# Designing a minibinder against a DUF1320 domain-containing protein

How does a small protein cover an oily patch while accommodating the charges around it? Our target, a DUF1320 domain-containing protein from Ignavibacteria bacterium, poses that problem with helices and loops where leucine, valine, methionine and proline lie among lysines, amides and acids.

The target sequence is: MYSSREDFDKVINNDDLAALTGEQGDESLFAAIESADSIIDGYLSSVCTVLPLVNVPPVIRQLSIDIGLYNLHTRVQFKDIPEWVSKKYDNAIKMLRSISKGELILPGIIPEERLSKIIIGSDEKRTFK

Our starting binder, 63 residues long, is: GLSREEIARYFEEALEAAPGEDPQEVAAYQLYYLPNEFDFSDEQFDEALEVLREVVERYRAAQ

Folding the sequences together gives this model.
């Protein structure tokens, strides 16, 4: 998964998250994230040879969060989806389209055969946010 | 919306704030943030993407 429960705790309060996930709790959240990551992988497949990503760029984590939040809202039959949630979803898809067309390049997802000999750290500890 | 110069400044400030990171990665994250903050049209997004390329190129050349 490209995002986690901890990521969602930072963007939505516990009561609202509980209302969206219902009795299944984190199981519903993880399903929404998995669905979001599947959408992301669909777009990345044109530019990335190794999926799912091992090293998740910060922007991809944010897309997973925003699409996952949208997916949680679509599961609730009795609530309208807030405009800010829908707008973030639309902007996330726009980003993914740009990546899939090669118009926006993300480091670390370039096919390895295009990199000749590279001294790049294989350590995953580096994150920007 | 934002002018081309204002967009460039947002990218430049993000790069200056993260000198140890890959400038393309930092700029891509900032590109996502701008439409969420400022409600870009499709044309403004395309302009921002063009500015991203210019700013990253300049930043790398200055390194």
């Amino acid at each position: 998964m490209y995002s986690s429960r901890e990521d969602f705790d930072k963007v939505i309060n516990n009561d609202d998250l509980a209302a969206l996930t219902g009795e299944q709790g984190d199981e519903s959240l993880f399903a929404a994230i998995e669905s979001a990551d599947s959408i992301i992988d669909g777009y990345l497949s044109s530019v990335c040879t190794v999926l799912p990503l091992v090293n998740v760029p910060p922007v991809i984590r944010q897309l997973s969060i925003d699409i996952g939040l949208y997916n949680l809202h679509t599961r609730v039959q009795f609530k309208d989806i807030p405009e800010w949630v829908s707008k973030k979803y639309d902007n996330a898809i726009k980003m993914l389209r740009s990546i899939s067309k090669g118009e926006l390049i993300l480091p670390g997802i370039i096919p390895e055969e295009r990199l000749s000999k590279i001294i790049i750290g294989s350590d995953e500890k580096r994150t920007f946010k | 919306g934002l002018s081309r110069e204002e967009i460039a400044r947002y990218f430049e400030e993000a790069l200056e704030a993260a000198p140890g990171e890959d400038p393309q990665e930092v700029a891509a994250y900032q590109l996502y943030y701008l439409p969420n903050e400022f409600d870009f049209s499709d044309e403004q997004f395309d302009e921002a993407l063009e500015v991203l390329r210019e700013v990253v190129e300049r930043y790398r050349a200055a390194q």

Everything we say about structure and binding comes from computed predictions rather than measurements. We compare each variant with the parent sequence, meaning the best design so far.

1. Tryptophan in place of the binder's loop residue Glu21, with lysine in place of Gln24 in helix 2, is worth a look, because it greatly impairs predicted binding. Position 21, previously without a steady partner, reaches target Ile110 and Ile118, while position 24 leaves target Pro107 for the stretch from Gly102 to Ile105. The binder shifts, and its Tyr29 and Leu31 lose contacts, which may outweigh the gains. We can't separate the two mutations, and keep neither.

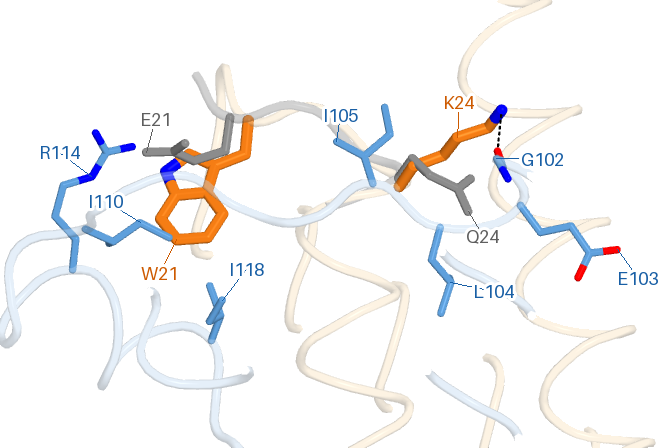
Lysine in place of Gln24 and tryptophan in place of Glu21 near target Ile105, Ile110 and Ile118, with the old binder laid onto the new pose, old side chains gray, new ones orange and target residues blue. Throughout, dashed lines are the polar contacts of just the one model drawn; the text counts only contacts that most of the models share.

2. For the variant with tyrosine in place of Phe45, in the binder's helix 3, we'd expect binding to be stronger than the parent's. Phenylalanine lies against target Lys94 and Met95. Tyrosine keeps Lys94 and trades Met95 for Ser98, forming a hydrogen bond that plausibly explains the gain. This becomes the parent sequence.

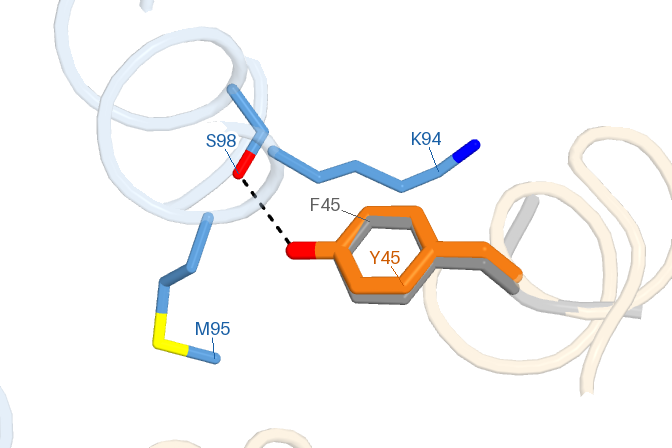
Tyrosine in place of Phe45, with target Lys94, Met95 and Ser98.

3. When you put tryptophan in place of Leu31 in the binder's helix 2, predicted affinity falls sharply. Both side chains touch target Met95 and Leu104, but the bulkier ring seems to push the binder out of position, costing its Tyr29 and Tyr32 hydrogen bonds. Leucine stays.

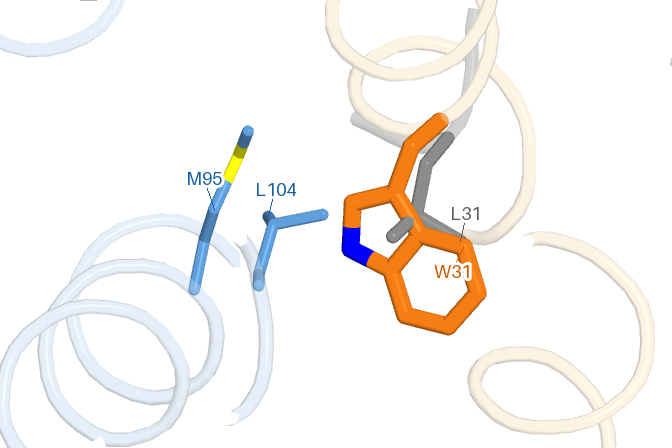
Tryptophan in place of Leu31, with target Met95 and Leu104.

4. Think of tryptophan in place of the binder's Gln24 as a neutral mutation for predicted binding. Contact with target Pro107 survives, but glutamine's hydrogen bond to the backbone of target Ile105 goes. New contacts elsewhere may compensate, and the parent sequence stands.

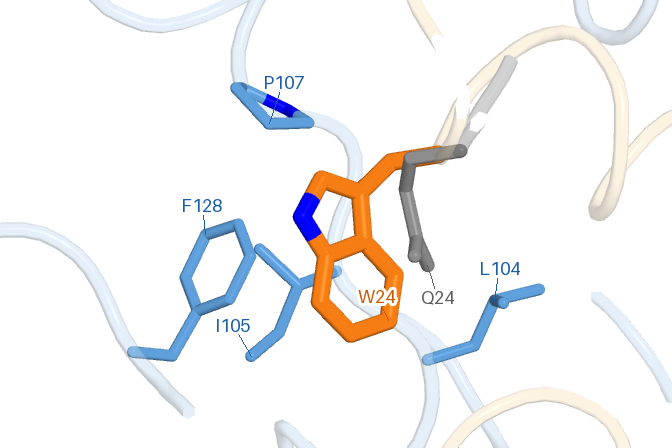
Tryptophan in place of Gln24, with target Ile105 and Pro107.

5. With glycine in place of Asp39 and isoleucine in place of Leu49, the binder is predicted to become neither tighter nor weaker. Its loop loses only a glancing contact with target Lys87. In helix 3, leucine rests on target Glu103 and Leu104, whereas isoleucine just grazes Ser98 and Glu103. The binder settles differently without evident benefit, so neither mutation goes forward.

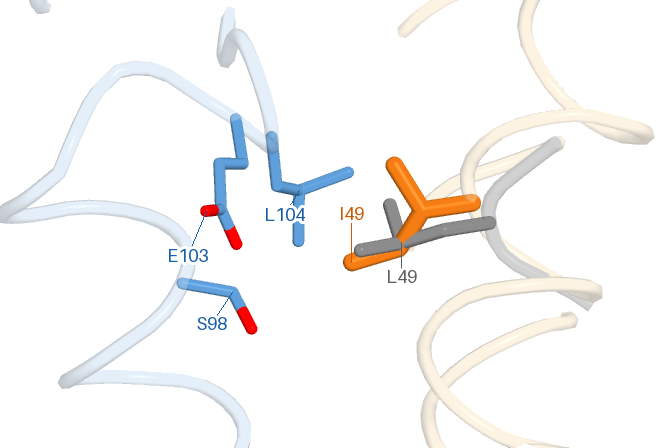
Isoleucine in place of Leu49, with target Ser98, Glu103 and Leu104.

6. Arginine in place of the binder's Ala28, with tyrosine in place of Leu49, deserves a look, because it severely impairs predicted binding. The original residues, on helices 2 and 3, both touch target Leu104. The variant can't be placed reliably on the target, so crowding by the larger side chains is only a guess. We drop both.

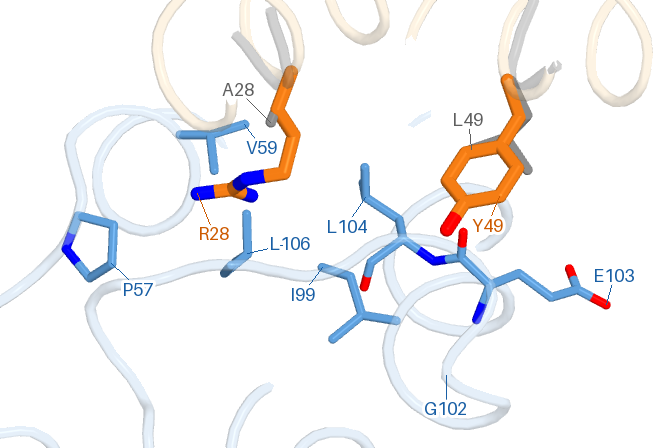
Arginine in place of Ala28 and tyrosine in place of Leu49, laid onto the earlier design's pose near target Val59, Glu103 and Leu104.

7. With glutamate in place of Asp42, in the binder's helix 3, we'd expect weaker binding than the parent's. Aspartate forms a salt bridge with target Lys94, which glutamate hardly contacts, and binder Tyr45 also loses its hold on target Ser98. The charge is unchanged, so the extra carbon probably spoils the geometry. We keep aspartate.

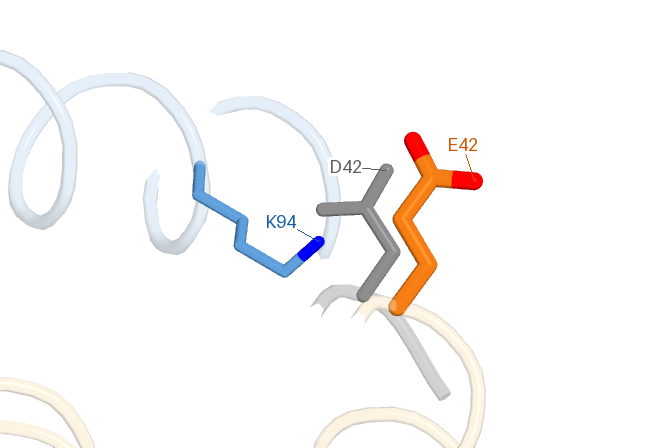
Glutamate in place of Asp42, with target Lys94.

8. When you put asparagine in place of Glu25 in the binder's helix 2, computed affinity holds. Asparagine keeps the contact with target Pro107 and adds Pro58, suggesting that a charge is dispensable beside these prolines. The parent sequence is unchanged.

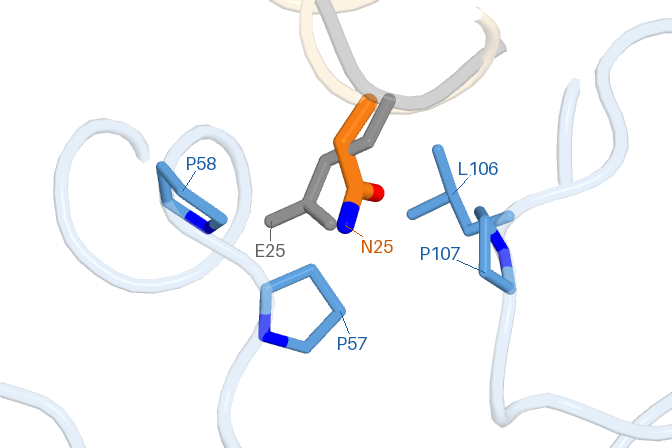
Asparagine in place of Glu25, with target Pro58 and Pro107.

9. Think of phenylalanine in place of the binder's Leu49 as neutral for modelled binding. The ring covers target Glu103 and Leu104 as leucine does, while binder Arg53 loses its hydrogen bond to the target's Glu103 backbone. Extra bulk seems tolerated but unrewarded, so leucine remains.

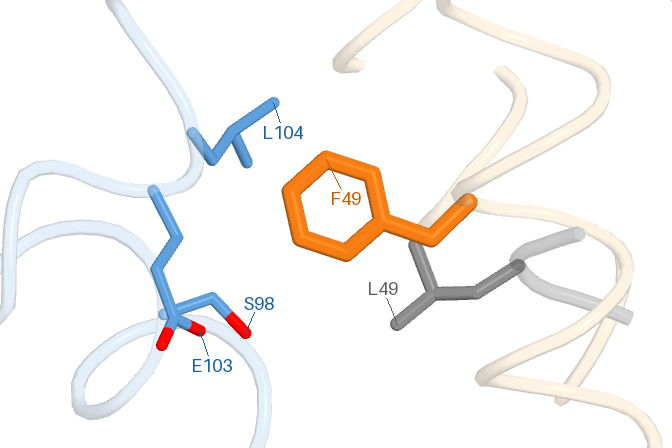
Phenylalanine in place of Leu49, with target Ser98, Glu103 and Leu104.

10. Once tryptophan is introduced in place of Ala28, the binder is predicted to become far weaker. Alanine's methyl group sits against target Leu104, probably with too little room for a double ring, though we have no trustworthy arrangement of the new complex to check. Alanine stays.

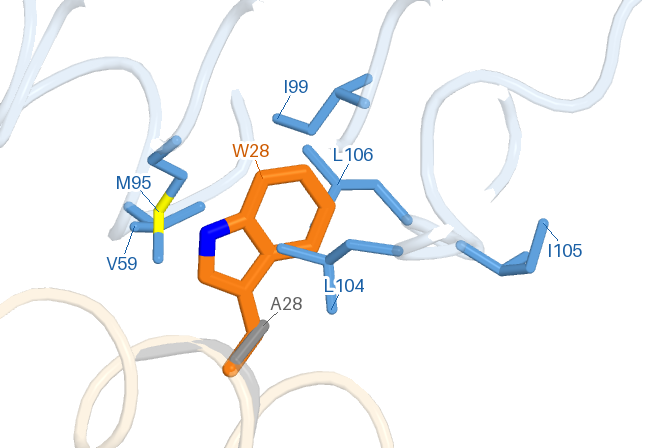
Tryptophan in place of Ala28, laid onto the earlier design's pose near target Val59, Met95 and Leu104.

11. Glutamate in place of Tyr33, in the binder's helix 2, is worth a look, because it improves predicted binding. Neither residue touches the target consistently, so direct contacts don't explain this. Binder Glu25 does gain contact with target Pro57 and a hydrogen bond to the target's Val59 backbone, hinting at an indirect effect. We carry Glu33 forward.

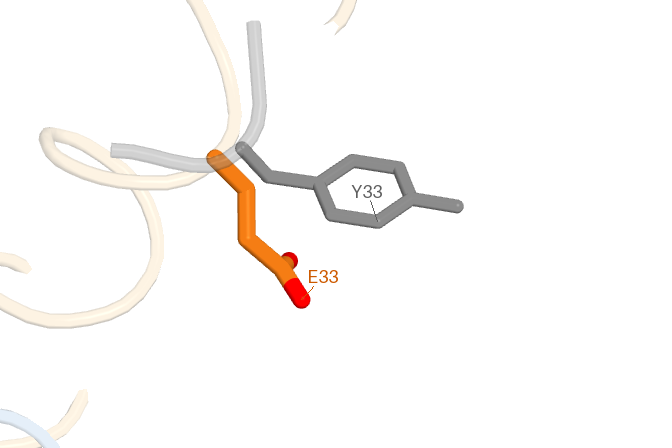
Glutamate in place of Tyr33, with no target residue close enough to draw.

12. For the variant with asparagine in place of Glu25 and alanine in place of Pro35, both in the binder's helix 2, we'd expect stronger binding. Position 25 retains only target Pro107, while position 35 keeps its backbone hydrogen bond to target Asn91. The backbone of binder Phe40 now bonds to target Lys94, and binder Tyr45 reaches target Met95. Proline strains helices, so removing it may help, but this pair alone can't tell us. Both mutations join the parent sequence.

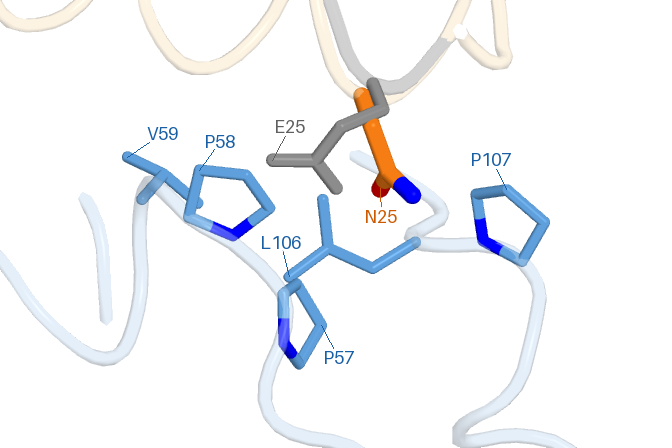
Asparagine in place of Glu25, with target Pro57, Pro58, Val59 and Pro107.

13. When you put glutamate in place of the binder's Asp39, predicted affinity holds. Either acid lies against target Lys87 and forms a salt bridge. Perhaps this loop absorbs extra length more easily than the helix at binder position 42. We stay with aspartate.

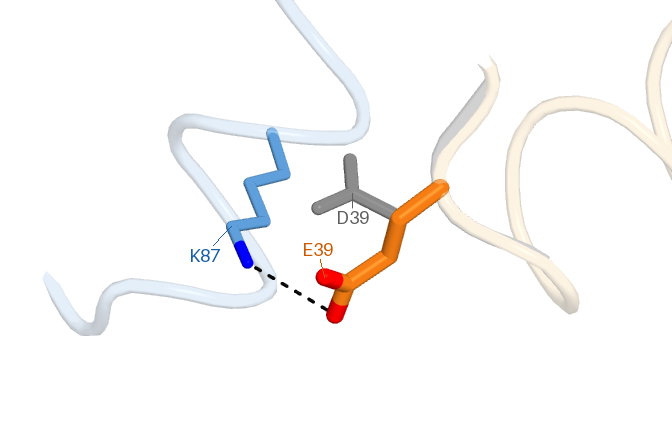
Glutamate in place of Asp39, with target Lys87.

14. Think of valine in place of the binder's Ala28 as neutral for computed binding. Alanine touches only target Leu104, while valine adds Val59, Met95 and Leu106. This oily pocket apparently accepts a modest enlargement, yet the added contacts bring no clear advantage, and alanine remains.

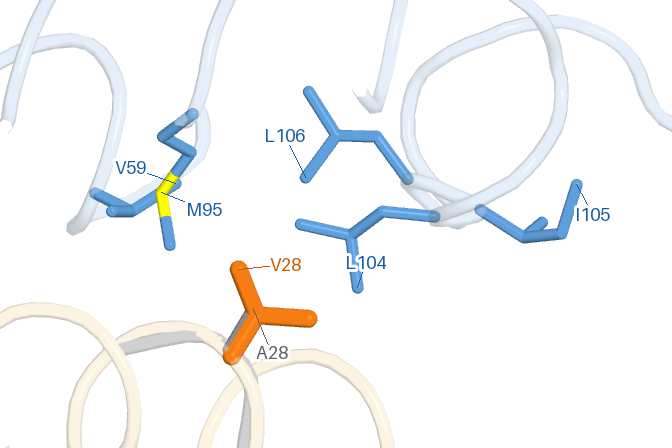
Valine in place of Ala28, with target Val59, Met95, Leu104 and Leu106.

15. Once glutamate returns in place of Asn25, the binder is expected to be neither tighter nor weaker. Glutamate keeps target Pro107 and regains Pro58 and the hydrogen bond to the Val59 backbone. Since this exchange is neutral in both directions, binder Ala35 probably accounts for the gain in variant 12. The parent keeps Asn25.

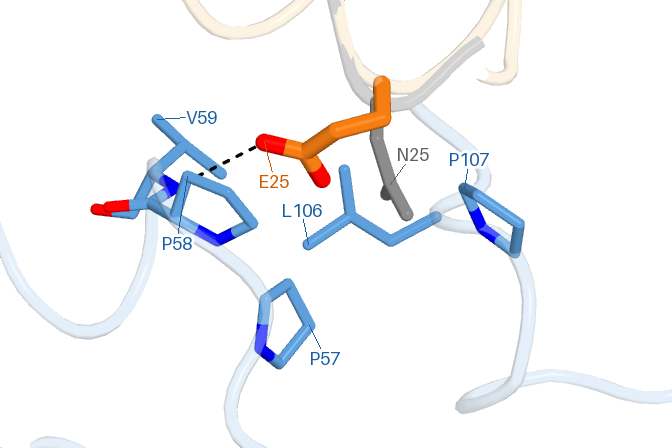
Glutamate in place of Asn25, with target Pro58, Val59 and Pro107.

16. Isoleucine in place of Tyr32 in the binder's helix 2, with phenylalanine in place of Leu49, merits a look, because it greatly impairs predicted binding. Tyrosine spans target Val59, Gln62, Leu63, Asn91, Ala92 and Met95, and hydrogen-bonds to Asp66 and the Lys88 backbone. Isoleucine, shorter and without a hydroxyl, keeps only Leu63, Asn91 and Met95. Binder Phe49 retains leucine's partners and is neutral alone in an earlier parent, so losing tyrosine is the likely cause. We keep neither mutation.

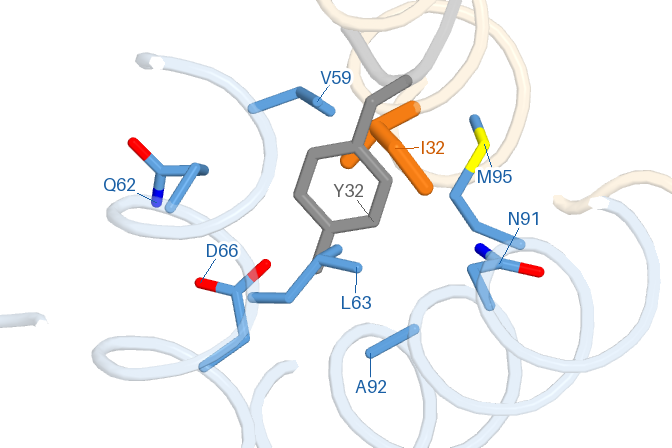
Isoleucine in place of Tyr32, with target Leu63, Asp66, Asn91 and Met95.

17. With leucine in place of the binder's Tyr45, we'd expect binding on par with the parent's. Leucine still touches target Lys94 but gives up Met95 and the hydrogen bond to Ser98. That bond therefore seems dispensable in this parent, perhaps because binder Gln24 and Leu31 gain contacts. Tyrosine stays.

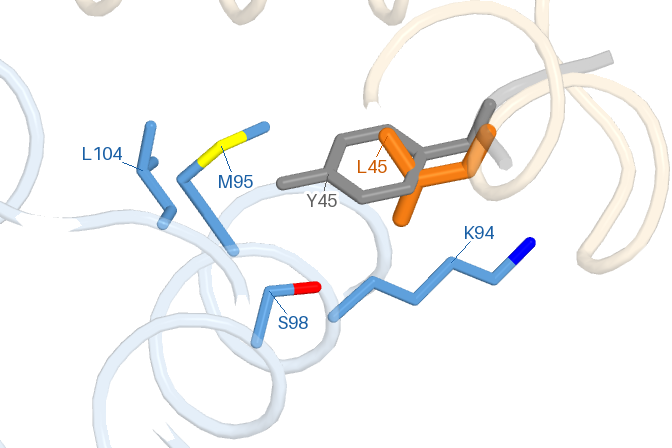
Leucine in place of Tyr45, with target Lys94, Met95 and Ser98.

The best design overall is variant 12, which carries Asn25, Glu33, Ala35 and Tyr45. It is predicted to bind far better than the starting binder, with a confidently modelled interface.

Its sequence is: GLSREEIARYFEEALEAAPGEDPQNVAAYQLYELANEFDFSDEQYDEALEVLREVVERYRAAQ

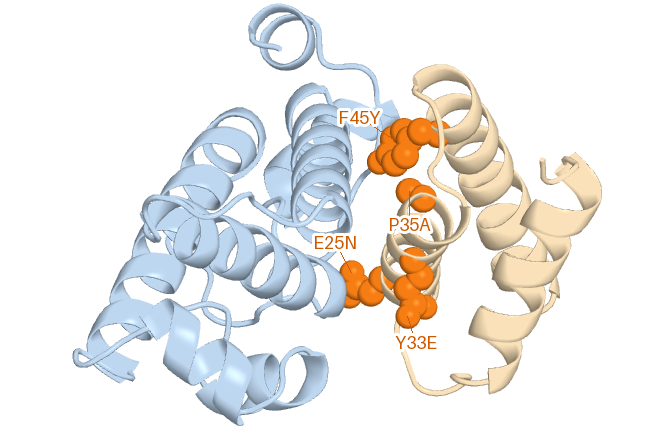
The whole final complex, with the target pale blue, the binder pale orange and side chains that differ from the start as orange spheres.

So what does this target want? On the binder's helix 2, the predictions favor tyrosine at 32, reaching across the oily patch to target Asp66, with a small hydrophobic residue at 28 and leucine at 31. They also favor glutamate at 33 and alanine at 35, probably for indirect reasons. Binder Tyr29 and Asn36 supply hydrogen bonds, though no variant tests them.

On helix 3, they favor aspartate at 42 for target Lys94, tyrosine or leucine at 45, and a hydrophobic side chain at 49. Binder positions 25 and 39 are more forgiving. What they argue against is great bulk at 28 or 31, a longer acid at 42 and, most likely, giving up the tyrosine at 32.